Designing a minibinder against a Mesorhizobium DUF4406 protein

The surface this binder covers is a mostly helical patch, with some adjoining loop residues, on a DUF4406 domain-containing protein from unclassified Mesorhizobium. The binder is a 93-residue miniprotein. Every structure and binding outcome here is computed, and none is measured in a laboratory.

Target sequence: MDAKVIYLAGPMRGYPEFNYPAFINAAHKLRLAGFMVLNPAEVNHHSSGIRACMTVDMAMICQQAEGIVLLPGWEGSSGARAEVALAECIGIPVKLISEVL

Starting binder sequence: GMMSLKERKEALEEAYENGDYDGLLEVMEDFVKDYYEERGEEADLDALLDELKKELPNFSFSYGIIGNKLYFLIYKNEDDIEPIRMVRIEVDN

Predicted structure:
Amino acid sequence: MDAKVIYLAGPMRGYPEFNYPAFINAAHKLRLAGFMVLNPAEVNHHSSGIRACMTVDMAMICQQAEGIVLLPGWEGSSGARAEVALAECIGIPVKLISEVL
Amino acid sequence: GMMSLKERKEALEEAYENGDYDGLLEVMEDFVKDYYEERGEEADLDALLDELKKELPNFSFSYGIIGNKLYFLIYKNEDDIEPIRMVRIEVDN
Repeated sequence: MDAKVIYLAGPMRGYPEFNYPAFINAAHKLRLAGFMVLNPAEVNHHSSGIRACMTVDMAMICQQAEGIVLLPGWEGSSGARAEVALAECIGIPVKLISEVL
Repeated sequence: GMMSLKERKEALEEAYENGDYDGLLEVMEDFVKDYYEERGEEADLDALLDELKKELPNFSFSYGIIGNKLYFLIYKNEDDIEPIRMVRIEVDN
């Protein structure tokens, strides 16, 4: 993956702990591999509600992301699917984490 | 002495940025130990960490701070993709 700044997308709602351990683990491995990781789990507050969270997330993607890396289960997440559609719209690459690590 | 959450976060971040894994492990052990002692619970994690250090000489970890929660992810080896254990701590301010 040629992109250096990557946004980490995956399911949160409906998972134990909002799937935060998976996001922390993925960000750690990607950072060790030399990426700058935009991790929505580190930025968002759960109590803010989905509109506030998505506003922040979409801004990170549009303003900073050079690519998106997808966690397992992203297909079942409406937020992650929306982020993939946004990435396609603005022309940045999308990869599964298994394709990057 | 009793370190605040802010002081513990700063120590963790500094050790992580410097690649000081022994320092990271020490801060994690102290944090988990103090957390359980303040709650009047057994320090089961301390015993587990001691066993892991004996059985898993390449033991490593990562952490994440999300709100008032501190997560430690424990790996058998630094290169492992998946952790073997997660410890979650909710902290007072």

Each candidate makes one or more substitutions in the working design, the best binder so far, and is compared with it. The starting binder has no reliably modelled position on the target, so its contacts are unknown.

Does the S62I candidate outperform the working design at binding?

Prediction: No, they perform alike. A small hydroxyl side chain in the binder's first strand becomes a branched hydrocarbon, but neither version docks convincingly. Serine stays.

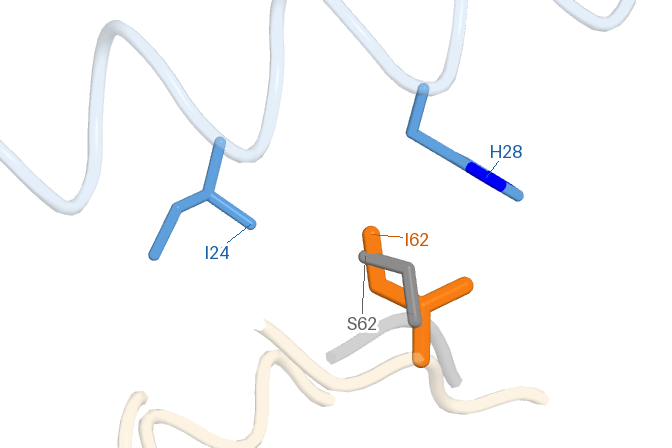
S62I is shown with target I24 and H28, with the old side chain in gray, the new one in orange and target residues in blue. Only one of the repeated predictions is pictured each time, with dashes for its possible hydrogen bonds; a bond that most other predictions lack is treated as absent in the text.

What consequence does S62L have for binding?

Prediction: Binding becomes weaker in the model. Leucine is about as large and hydrophobic as isoleucine, so shape may account for the difference, though there is no dependable pose to check.

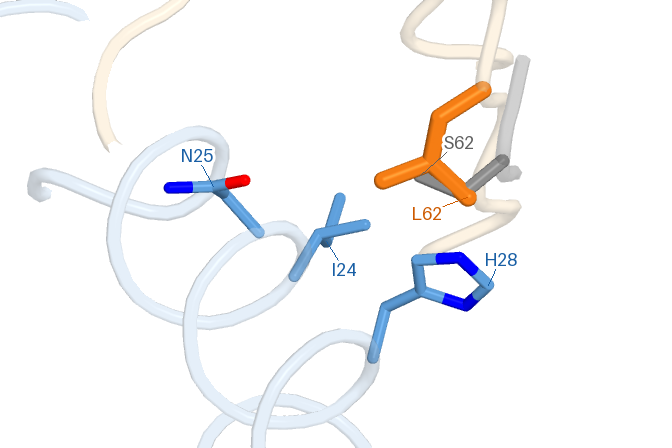
S62L is shown with target I24, N25 and H28.

Does L73Q impair binding?

Prediction: Yes, modelled binding is impaired. A polar amide replaces a hydrocarbon in the binder's second strand. The placement remains uncertain, but the position may prefer a nonpolar side chain.

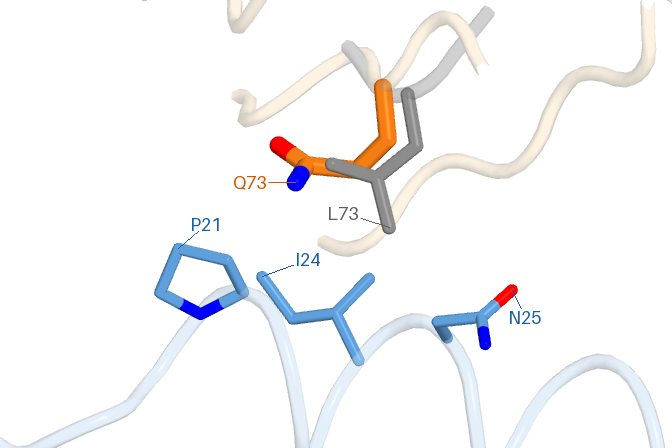
L73Q is shown with target P21, I24 and N25.

Should the combination of F61Q, I66K, Y75F and R88H be avoided?

Prediction: Yes, computed binding drops. The changes span three binder strands and turn two hydrophobic residues polar or charged. With four substitutions and no settled pose, none can be singled out.

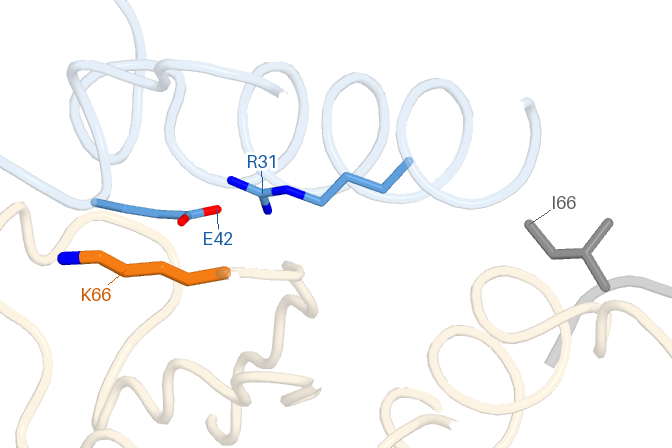
I66K is shown with target R31 and E42, with the old binder laid onto the new pose.

Is Y71M an upgrade?

Prediction: No, more of a sidegrade. Flexible methionine stands in for an aromatic ring in the binder's second strand, and docking stays unresolved. The working design keeps tyrosine.

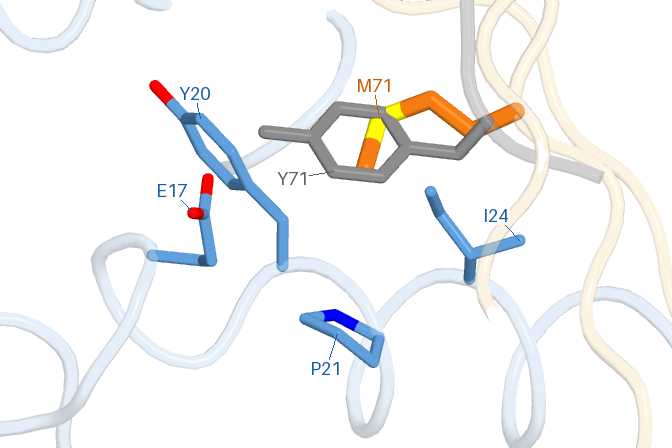
Y71M is shown with target E17, Y20, P21 and I24.

What's the binding verdict on I66V, L73A, D79E and I81R together?

Prediction: Unfavorable, with weaker binding expected. Two hydrophobic strand residues shrink, while a binder loop gains a longer acid and a positive charge. Lost nonpolar surface could matter, but no trustworthy contacts support that guess.

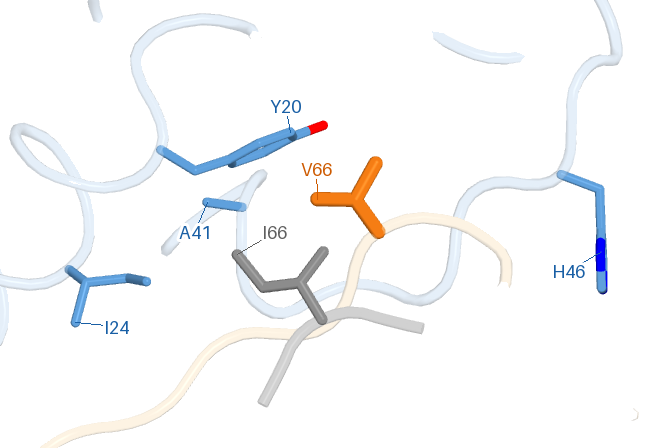
I66V is shown with target Y20, I24, A41 and H46.

Does the K69R candidate outperform the working design?

Prediction: No, the two perform about equally. This second-strand position keeps a long, positive side chain, and the binder still finds no definite placement. Arginine is not adopted.

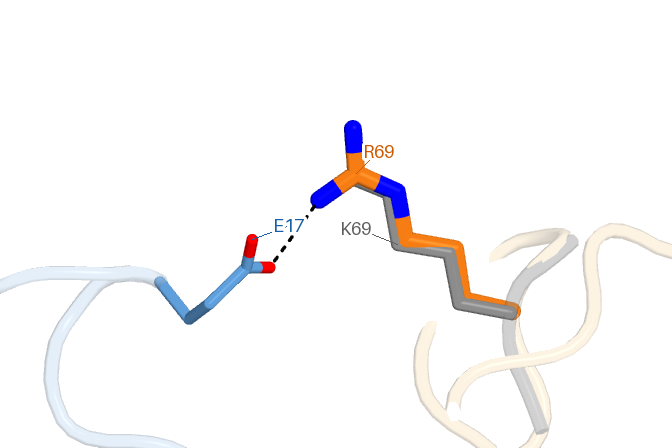
K69R is shown with target E17.

What does Y71Q do to binding?

Prediction: Binding is expected to weaken. Glutamine resembles the tolerated methionine in length but is more polar, which may be the drawback. The docking is too uncertain to confirm this.

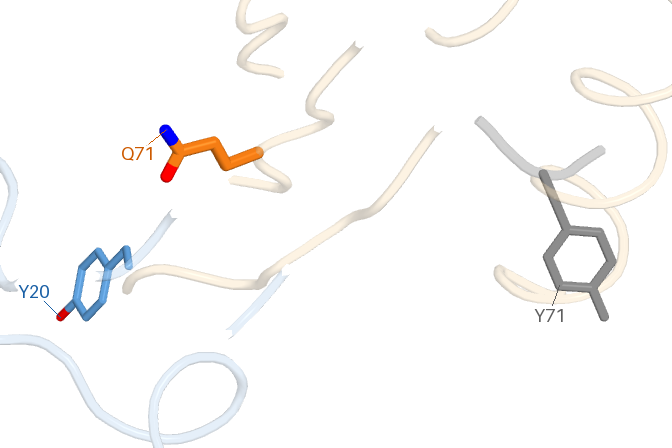
Y71Q is shown with target Y20, with the old binder laid onto the new pose.

Does S62N impair binding?

Prediction: Yes, computed binding suffers. An amide replaces the hydroxyl, again without a reliable pose. Since both asparagine and leucine lose ground here, polarity alone seems a poor guide.

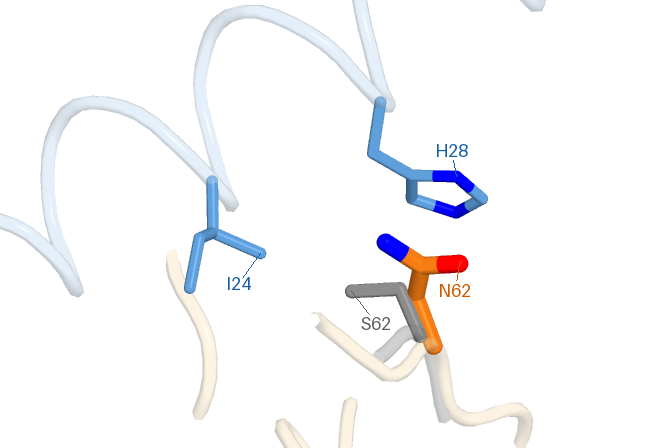
S62N is shown with target I24 and H28.

Should M86R be avoided?

Prediction: Yes, modelled binding drops. A nonpolar residue in the binder's third strand becomes positively charged. No dependable contacts are available to explain the loss.

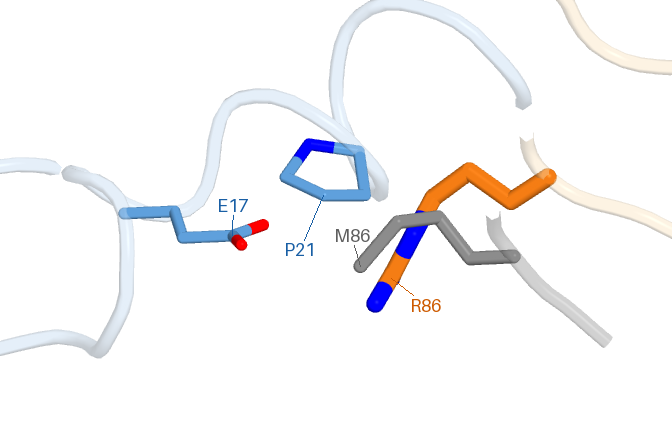
M86R is shown with target E17 and P21.

Is Y71F an upgrade?

Prediction: No, a downgrade. Only the tyrosine hydroxyl is removed, yet methionine also lacks it and is tolerated. With the binder's placement unresolved, the cause stays open.

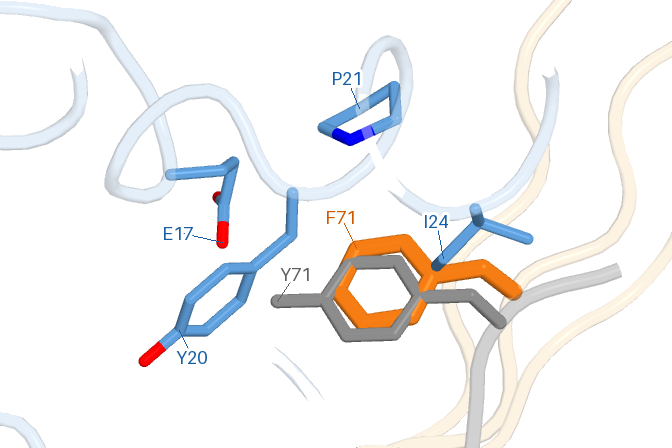
Y71F is shown with target E17, Y20, P21 and I24.

What's the binding verdict on K69Y?

Prediction: Favorable, with far stronger computed binding. The binder now takes a well-defined pose, with its S62 against target N25 and H28 and its L73 against target P21, I24 and N25. The new tyrosine itself makes no lasting contact with the target, so its contacts do not explain the gain. Tyrosine suits beta strands and may help indirectly by steadying the sheet. K69Y enters the working design.

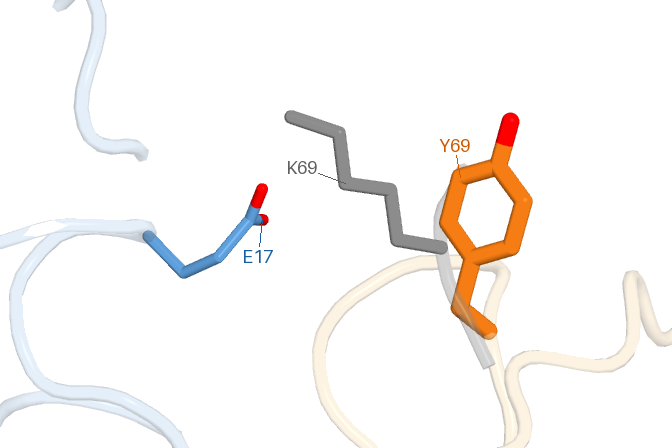
K69Y is shown with target E17.

Does a candidate with L56Y, S62F, L73F and I81L outperform the working design?

Prediction: Yes, it outperforms. At binder position 62, serine hydrogen-bonds to target N25 and touches N25 and H28, whereas phenylalanine lies against target I24 and H28. At position 73, the new ring keeps leucine's contacts with target P21 and I24 but gives up N25. In the binder's loops, I81 only grazes target P72, while L81 makes a backbone hydrogen bond to target N25 and rests on target L101. Position 56 has no stable target contact before or after.

The pose also shifts. Binder Y71 gains a hydrogen bond to target E17 and packing against target E17 and P21, while binder Y63, Y75 and P83 lose their packing against target H28, N25 and P21, respectively. Two rings converging on hydrophobic target I24 plausibly help, but this candidate alone cannot divide the credit. All four substitutions are carried forward.

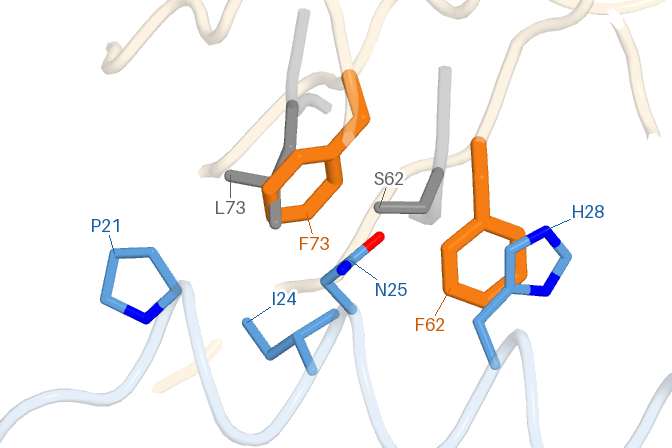
L73F and S62F are shown with target P21, I24, N25 and H28.

What consequence does the reversal F62S have for binding?

Prediction: Modelled binding becomes much weaker. Without the ring that covers target I24 and H28, the binder no longer holds a reliable pose. This isolates one of the previous four substitutions and suggests that binder F62 anchors the present arrangement, filling space that serine cannot. Phenylalanine stays.

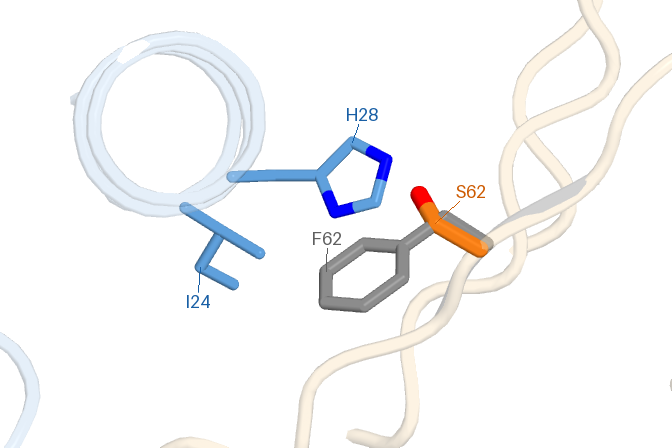
F62S is shown with target I24 and H28.

Does F73M impair binding?

Prediction: Yes, computed binding is severely impaired. Methionine still reaches target P21 and I24, although binder Y71 stops packing against target E17. That modest change hardly explains so large a loss. A flat, rigid ring may cover these nonpolar residues and support its neighbors better than a flexible chain does.

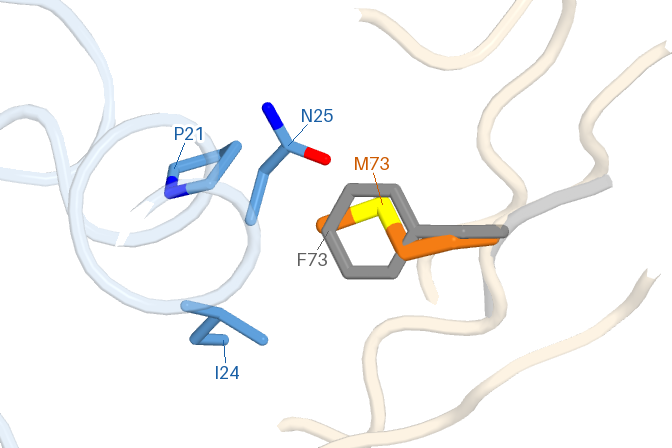
F73M is shown with target P21, I24 and N25.

Should F73L, Y75F, D80S and R88K be avoided as a set?

Prediction: Yes, modelled binding drops sharply. Binder L73 still touches target P21 and I24, S80 keeps the backbone hydrogen bond to target K29, and K88 keeps the packing and salt bridge with target E17. Y75F removes a hydroxyl and the hydrogen bond to target N25, and the ring now leans on N25 in place of target H28 and K29.

Elsewhere, binder Y71 parts from target P21, and binder L81 from target L101. The missing ring at 73 and hydroxyl at 75 are reasonable suspects, but neither is isolated here. The set is discarded.

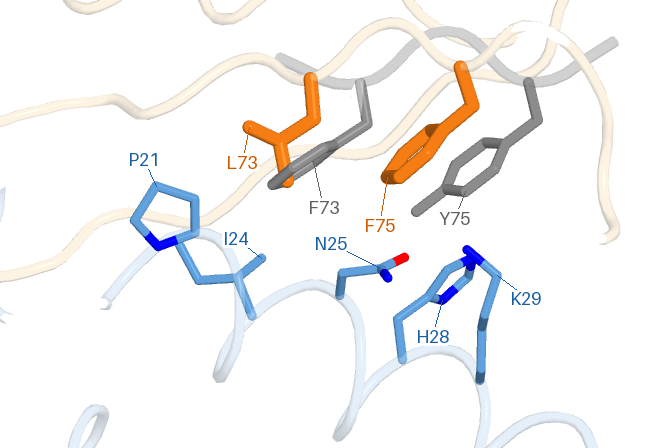
F73L and Y75F are shown with target P21, I24, N25, H28 and K29.

Is F62L an upgrade?

Prediction: No, a major downgrade. Leucine is hydrophobic, yet exchanging it for the ring on target I24 and H28 leaves the binder without a settled pose, just as serine does. The position seems to need a broad aromatic face, which can suit both an aliphatic side chain and a histidine ring.

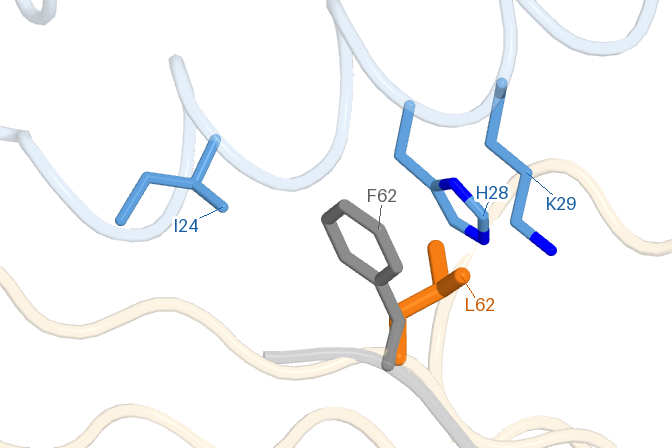
F62L is shown with target I24, H28 and K29, with the candidate laid onto the earlier design's pose.

What's the binding verdict on D80S alone?

Prediction: Favorable, with stronger binding expected. Aspartate and serine in this binder loop both make a backbone hydrogen bond to target K29. Binder E78 loses its own backbone bond to that lysine, and binder M86 loses contact with target P21, so the contacts do not account for the gain. Removing a charge from an acidic loop may ease repulsion within the binder. D80S is kept, and its earlier appearance shows how a losing group can hide a useful substitution.

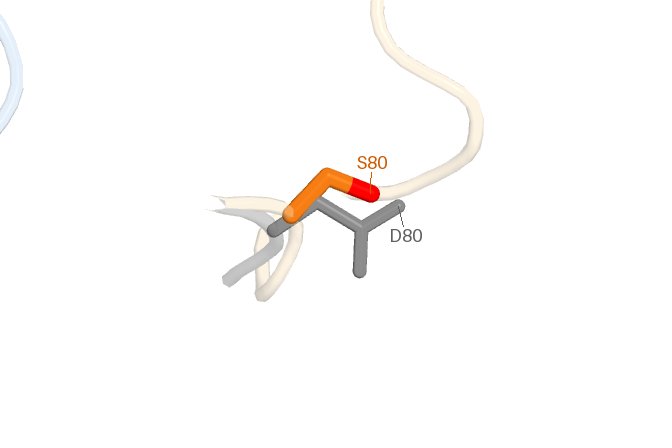
D80S is shown with no target residue close enough to be drawn.

Does the N18D candidate outperform the working design?

Prediction: No, they perform alike. An amide becomes an acid in the binder's first helix, where neither holds a contact with the target. Binder M86 touches target P21 again, with no evident benefit. Asparagine stays.

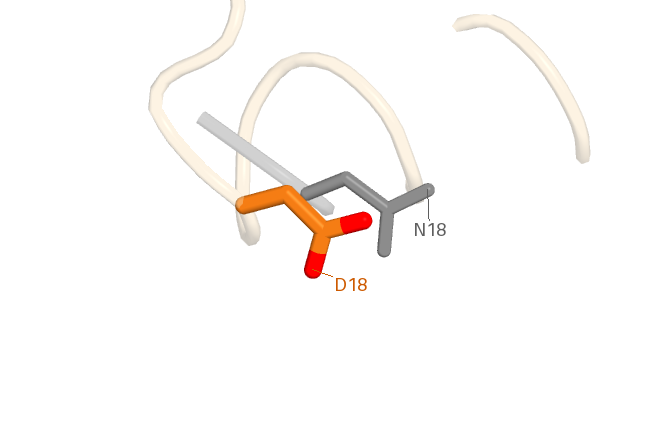
N18D is shown with no target residue near enough to appear.

The best design overall carries L56Y, S62F, K69Y, L73F, D80S and I81L. It is predicted to bind far better than the starting binder, and its interface is modelled with confidence.

Final binder sequence: GMMSLKERKEALEEAYENGDYDGLLEVMEDFVKDYYEERGEEADLDALLDELKKEYPNFSFFYGIIGNYLYFFIYKNEDSLEPIRMVRIEVDN

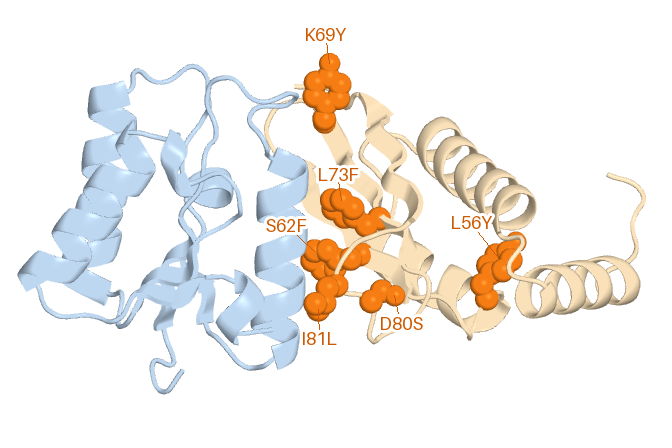
The whole final complex is shown with the target in pale blue, the binder in pale orange and the side chains that differ from the start as orange spheres.

Against this target, the predictions favor strands that lay aromatic and other nonpolar side chains over the helical patch around target I24. Binder F62 covers target I24 and H28, and binder F73 covers target P21 and I24. These two rings have the clearest support from single substitutions. Beside them, binder I66 meets target Y20, I24 and A41, while binder Y71 meets target Y20, P21 and I24.

Around that core, the favored design supplies polar partners. Target E17 takes a hydrogen bond from binder Y71 and a salt bridge from binder R88. Target N25 hydrogen-bonds with binder Y75 and E82 and has a backbone bond with binder L81. Binder Y75 also lies against target H28 and K29, and binder L81 against target L101. Binder positions 66, 75, 81 and 88 change only in groups, and 82 never changes, so their requirements are less certain.

The predictions also favor tyrosine at binder position 69, despite its lack of a stable target contact, and small, neutral serine over aspartate at 80, beside target K29. They argue against glutamine or phenylalanine at 71 and arginine at 86, though these are tried only without a reliable pose. Above all, they argue against trading the binder's rings at 62 and 73 for smaller or more flexible side chains, even hydrophobic ones.